The starting design is a 78-residue minibinder that sits against an FeS cluster biogenesis domain-containing protein, touching it mainly through a strand and a helix.

Target sequence: MLTLTPSASTVVKEIVDRSGAPAGAGLRIDTEDAAGTEFGVAIAPAPEERDSVVEQEGARVYLAENAAKALDDKTLDAHVAEDGRVAFDILPQRV

Starting binder sequence: SNRMTIESAVLERKRKGNIVTLILTVRMRDTNGKPHPFIVIVPFKVAPNNEGLEEAVAELKEFVLELLDLLIKLIEAV

Predicted structure:
Amino acid sequence: MLTLTPSASTVVKEIVDRSGAPAGAGLRIDTEDAAGTEFGVAIAPAPEERDSVVEQEGARVYLAENAAKALDDKTLDAHVAEDGRVAFDILPQRV
Amino acid sequence: SNRMTIESAVLERKRKGNIVTLILTVRMRDTNGKPHPFIVIVPFKVAPNNEGLEEAVAELKEFVLELLDLLIKLIEAV
């Protein structure tokens, strides 16, 4: 299952909160294939029926079935630079 | 592990009622020349009188660009 670092959870929560989305909204990641040729990211008001739900420290990430498989061994990390820019990293999970 | 080159990026704004949706459509190309289309979609709620709308759009454009960075990292990691 995809995991989030504490900093990634903070960033995801802030993005969703600033959108003004209703309670239960999250960052939805989808793809048409596990090779990652058509990733999409959206603020979704709720998970879809077959989505995997990652909920950590107030952040919600909804994963379409193929995205969940592609990201099963990954960790989402985020950094906030001194100028306020956010940068994401996708890291392998520790053994 | 393909390196990606951005071929085009188009940001659109659509409104339905009190919701404005920012849609960033990006076309990228890998080192083999294969295109990779992807989309960032950020809906947000606006005041009925449109007060502060352009300031809100400008602020959310920065978050849309942050989500583009996320998409690039997702593609590179898979």

On the binder's third strand, Ile39 and Ile41 pair through backbone hydrogen bonds with the target strand carrying Val41 and Ile43. The binder's helix lays Leu67, Leu70, Leu71 and Leu74 across a hydrophobic surface that includes target Phe39, Val41 and Phe88. All structures and binding effects here are computed by a model, not measured. Each variant is built on, and compared with, the best design so far, called the reference.

## Position 43

What happens to affinity when P43T is introduced into the binder? Predicted affinity falls. Binder Pro43 rests against target Ile43, whereas the threonine variant cannot be placed reliably. Proline's nonpolar ring restrains the backbone, and a more flexible, polar residue may support this contact less well.

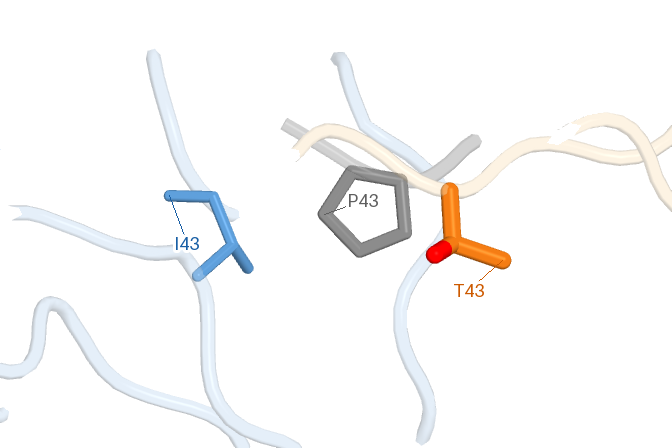
P43T is overlaid on the reference pose beside target Ile43, with the old side chain gray, the new one orange and the target's residues blue. Dashes in these pictures mark polar contacts in a single prediction; the text counts only contacts that most of the models share.

## Position 70

Is binding gained or reduced with L70I? Reduced, the model predicts. Binder Leu70 nestles against target Val41 and Phe88, and with isoleucine no dependable arrangement emerges. Both side chains are hydrophobic and equal in size, so branching closer to the backbone probably fits this spot poorly.

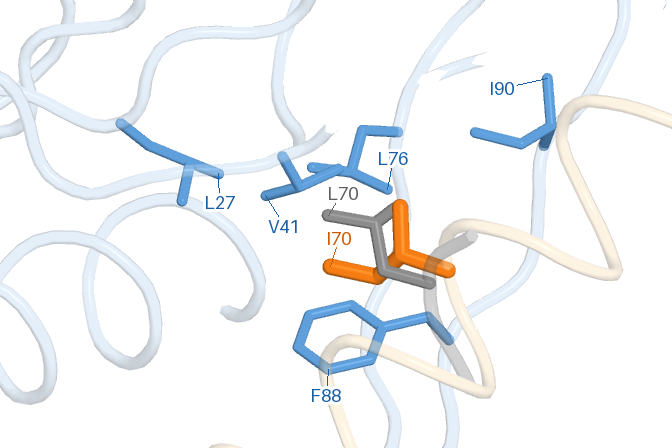
L70I is shown with target Leu27, Val41, Leu76, Phe88 and Ile90.

## Positions 34 and 41

Suppose we need a binder at least as good as the reference: does K34I+I41R clear that bar? Yes, it roughly matches it in predicted binding, but is not carried forward. Neither residue at binder position 34 touches the target steadily. Binder Arg41 keeps the backbone bonds to target Val41 and Ile43, which need no particular side chain, and adds contact with target Ala42. Meanwhile, binder Glu59 lets go of target Arg18.

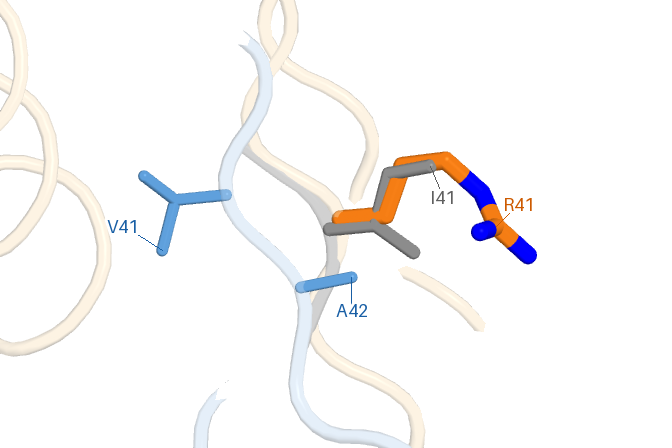
I41R appears beside target Val41 and Ala42.

## Positions 60 and 70

How does affinity respond to L60M+L70D? Predicted affinity falls sharply, and the binder's placement becomes uncertain. In the reference helix, Leu60 only grazes target Arg18, while Leu70 lies against target Val41 and Phe88. Burying a charged aspartate there is a likely cost, though the effects of the two edits cannot be separated.

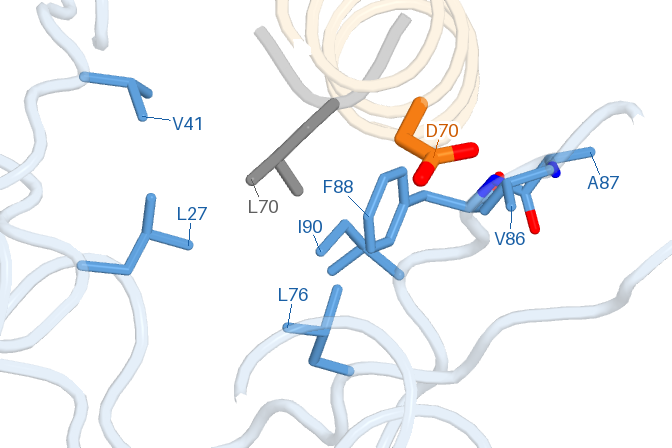
L70D is overlaid on the reference pose among target residues including Val41, Leu76 and Phe88.

## Positions 69 and 77

Does D69W+A77I gain binding or reduce it? It reduces modelled binding and leaves no trustworthy complex. On the reference helix, Asp69 hydrogen-bonds to the backbone of target Phe88, and Ala77 meets target Ile90. Tryptophan may forfeit that bond, or isoleucine may crowd a space suited to alanine.

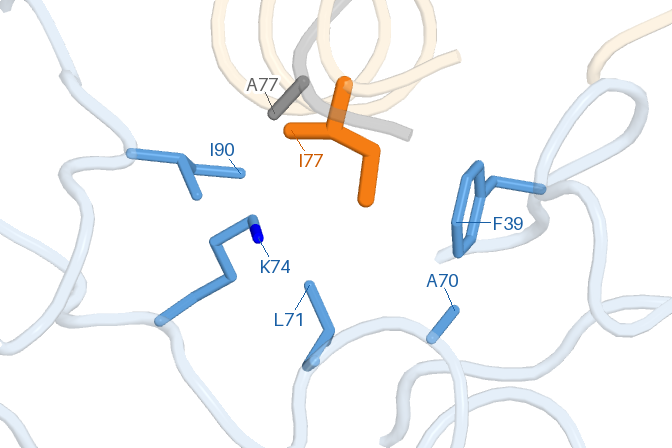
A77I is shown near target Phe39, Ala70, Leu71, Lys74 and Ile90.

## Positions 38 and 41

Does F38W+I41W measure up to the reference? No, it is predicted to fall short. Binder Phe38 leans on target Phe39, and binder Ile41 pairs with the target strand. With both tryptophans the model finds no convincing fit, perhaps because their bulk hinders the strands' approach, though neither can be blamed alone.

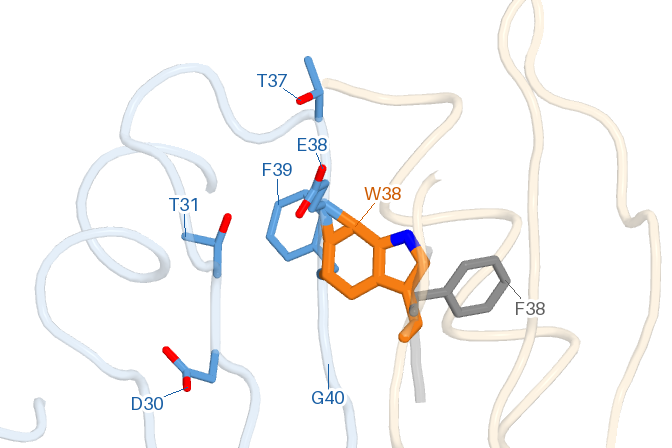
F38W appears with target residues including Thr37, Glu38, Phe39 and Gly40.

## Positions 44 and 63

What happens to affinity with F44Y+F63I? Predicted affinity rises, and this variant becomes the reference. On the binder strand, Tyr44 touches target Ser19 as phenylalanine did. On the helix, position 63 trades target Ile15 for Ser19 while staying against Arg18.

Binder Glu66 gains a salt bridge to target Arg18, binder His36 bonds to the backbone of target Thr37, and binder Leu67 reaches target Ile43. Binder Glu59 and Val78 lose their packing against target Arg18 and Ala70, respectively. A smaller residue at 63 may let the helix resettle, but the credit belongs to the pair.

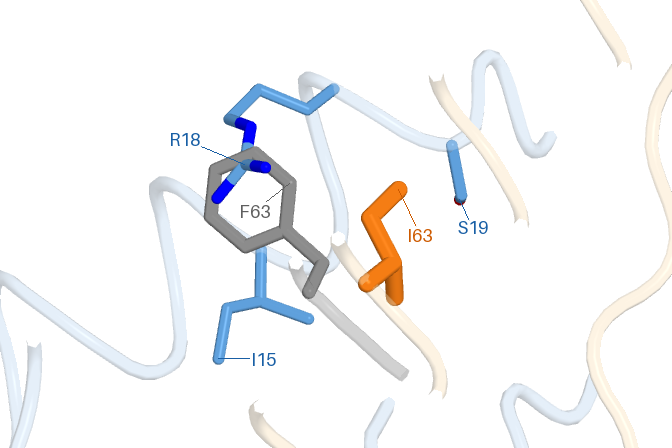
F63I is shown with target Ile15, Arg18 and Ser19.

## Position 67

Is binding gained or reduced with L67W? Greatly reduced, by prediction. Binder Leu67 fits among target Ile15, Leu27, Val41 and Ile43, while the tryptophan variant has no reliable placement. This hydrophobic pocket seems too tight for so large a ring system.

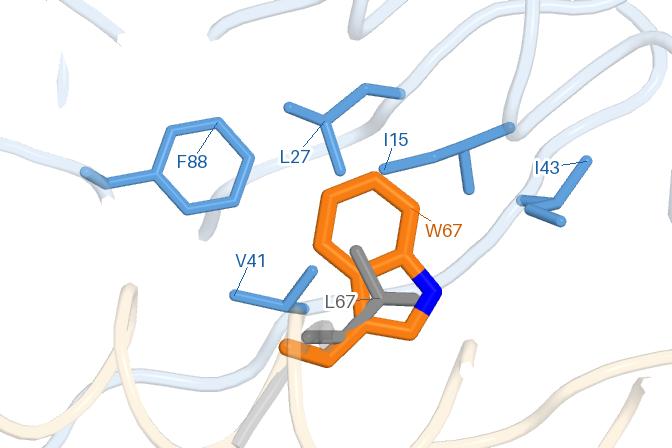
L67W appears among target Ile15, Leu27, Val41, Ile43 and Phe88.

## Position 38

Is F38A at least as good as the reference? Yes, it far surpasses it in predicted binding and is carried forward. Binder Ala38 scarcely brushes target Phe39, where phenylalanine made a full contact. Yet binder Ile39 gains a backbone hydrogen bond to that residue, binder Ile75 settles against it, and binder Val78 regains target Ala70. Removing the ring plausibly lets the strands close up: a side chain can make a contact and still be in the way.

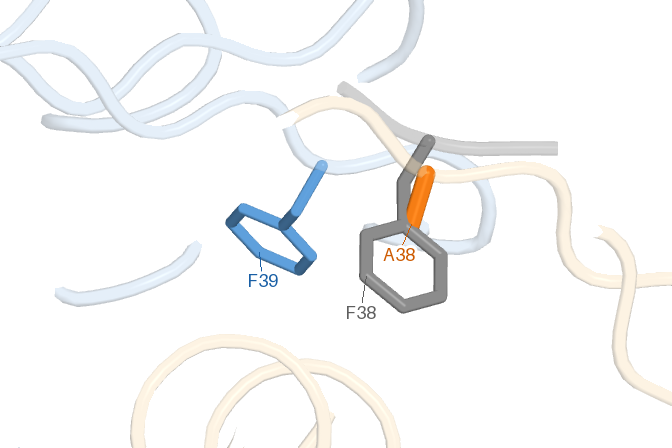
F38A is shown beside target Phe39.

## Position 71

What does L71R do to affinity? Predicted affinity drops steeply. Like leucine, Arg71 on the binder helix contacts target Phe39 and Val41, and it adds a hydrogen bond to the Phe39 backbone. However, binder Ile39 loses its backbone bonds to both, and binder Ile41 loses its bond to target Val41. Arginine appears to compete with the binder's own strand for the target's edge.

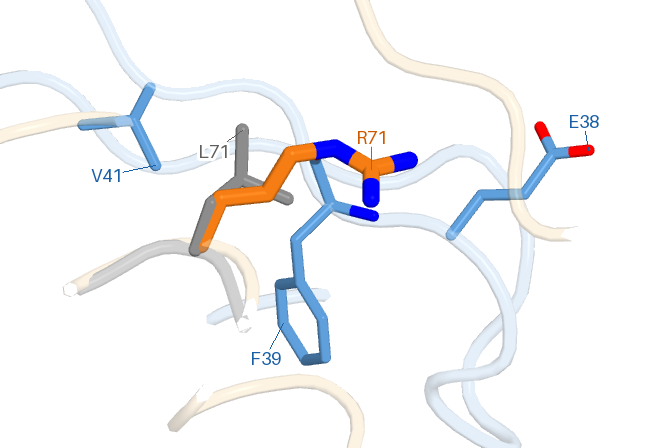
L71R appears with target Glu38, Phe39 and Val41.

## Positions 67 and 74

Do we gain or lose binding with L67F+L74P? We lose a great deal in the model, which cannot settle on a complex. In the reference, binder Leu67 meets target Ile15, Leu27 and Val41, and binder Leu74 meets target Ile29, Phe39, Leu71 and Ile90. Phenylalanine may overfill the first site, proline may break the helix at the second, or both.

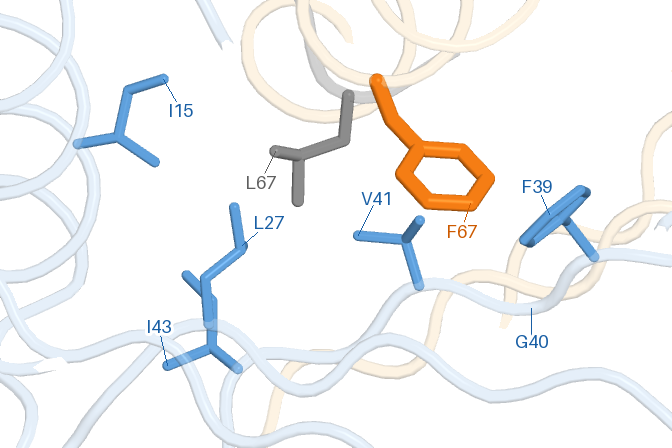
L67F is overlaid on the reference pose near target residues including Ile15, Leu27 and Val41.

## Position 74

Does L74I clear the bar set by the reference? Yes, it is predicted to surpass it, and the edit stays. Binder Ile74 keeps leucine's contacts with target Ile29, Phe39, Leu71 and Ile90, while binder Val40 and Val42 now rest on target Val41 and Ile43. The new shape may seat the strand more snugly. The same swap hurts at position 70, so each site needs its own judgment.

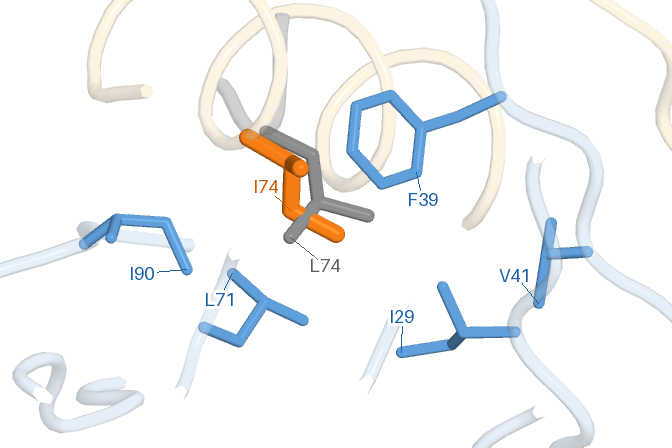
L74I is shown among target Ile29, Phe39, Val41, Leu71 and Ile90.

## Position 39

What happens to affinity when I39M is introduced? Predicted affinity holds steady, and the reference stands. Binder Met39 makes the same backbone bonds to target Phe39 and Val41 as isoleucine, suggesting that the main chain does the work here.

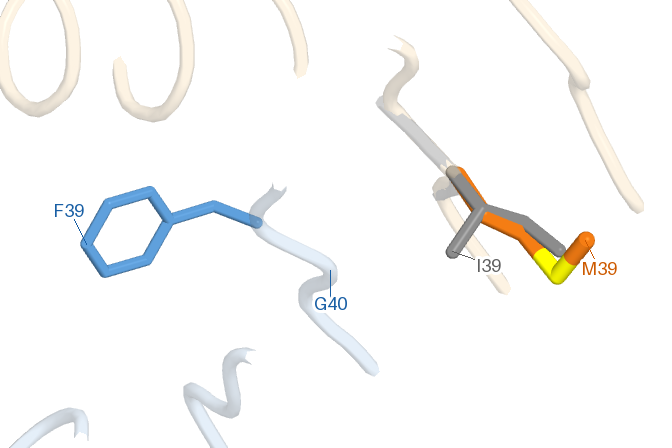
I39M appears beside target Phe39 and Gly40.

## Glutamate at position 41

Is binding gained or reduced with I41E? Neither; computed binding is about the same, and the edit is left behind. Binder Glu41 retains the backbone bonds to target Val41 and Ile43 and the contact with Ala42. Its charge can presumably stay exposed to water.

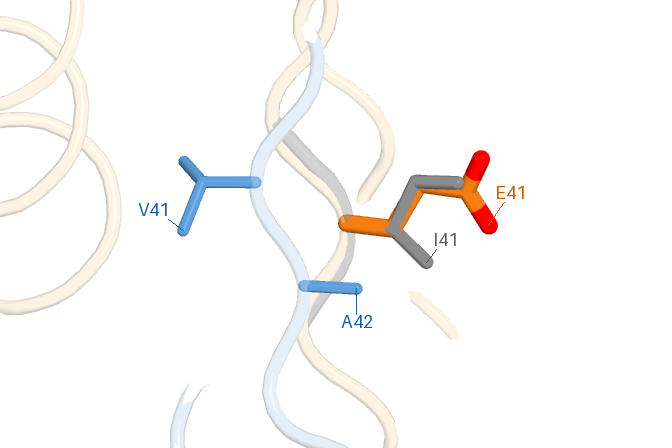
I41E is shown with target Val41 and Ala42.

## Valine at position 41

Does I41V keep up with the reference? Yes, it about matches it in the prediction, without replacing it. The shorter side chain still touches target Ala42, and the backbone pairing persists. As with arginine and glutamate, that pairing seems to matter more than side-chain identity.

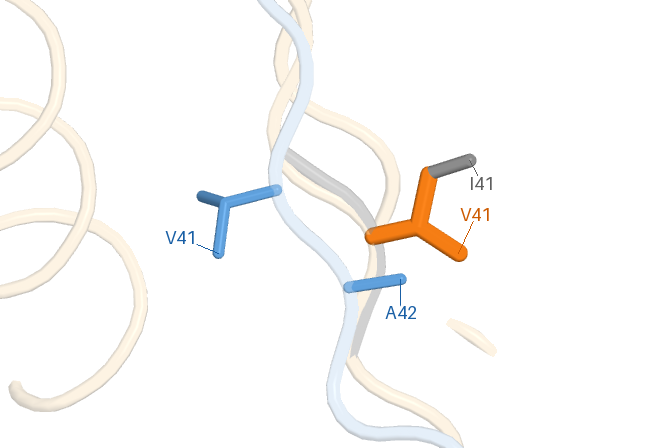
I41V appears next to target Val41 and Ala42.

## Position 59

Where does affinity go with E59Q? It is predicted to hold steady, so the reference stays. Glu59 on the binder helix forms a salt bridge with target Arg18, whereas neutral Gln59 has no lasting contact. That bridge apparently adds little, perhaps because binder Glu66 also engages the arginine.

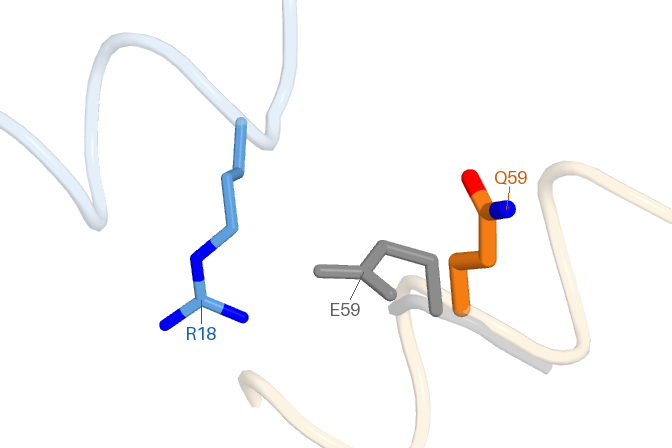
E59Q is shown near target Arg18.

## Positions 37 and 75

Is binding gained or reduced with P37K+I75S? Gained, the model predicts, and both edits are kept. Binder Lys37 preserves proline's contact with target Glu38, adds a salt bridge to it, and forms backbone bonds with target Thr37 and Phe39. Unlike proline, lysine has a backbone NH to donate, which probably helps extend the pairing.

On the helix, Ser75 only skims target Phe39, where isoleucine sat against it. Binder Leu67 regains target Ile43, and binder His36 loses its bond to target Thr37. Neither edit is tested alone, so their shares are unknown.

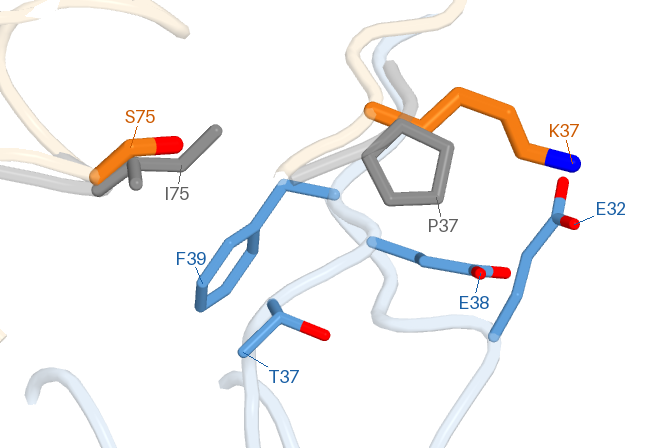
P37K+I75S appears with target Glu32, Thr37, Glu38 and Phe39.

## What this target wants

The best design overall carries P37K+F38A+F44Y+F63I+L74I+I75S. It is predicted to bind far better than the start, with a confidently modelled interface.

Final binder sequence: SNRMTIESAVLERKRKGNIVTLILTVRMRDTNGKPHKAIVIVPYKVAPNNEGLEEAVAELKEIVLELLDLLIKISEAV

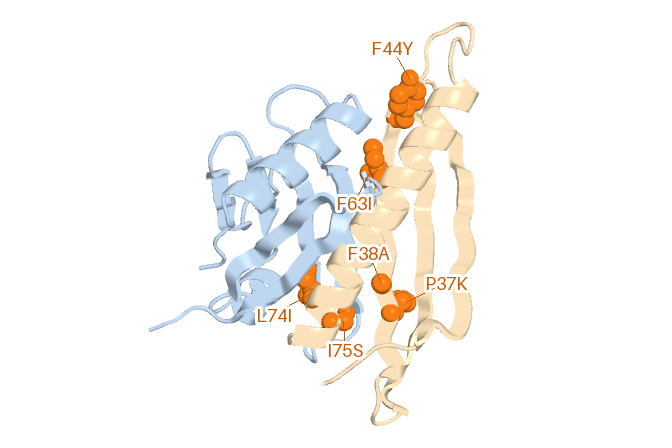
The final complex shows the target in pale blue and the binder in pale orange, with side chains that differ from the start as orange spheres.

The predictions favor a binder strand whose positions 37, 39 and 41 pair with the target backbone from Thr37 to Ile43. Binder positions 39 and 41 tolerate side-chain changes, while 38 does best with small alanine and 43 prefers proline to threonine. Lysine at 37 complements target Glu38, though it is favored only as tested, alongside binder Ser75. Binder Tyr44 and Ile63 are likewise supported as a pair.

On the binder helix, the predictions favor closely fitted aliphatic side chains: leucine at 67, 70 and 71, and isoleucine at 74, covering the surface around target Phe39, Val41 and Phe88. They argue against aromatic bulk at 38 or 67, isoleucine at 70, arginine at 71 and, with less certainty, aspartate at 70, proline at 74, or enlarging 69 and 77 together.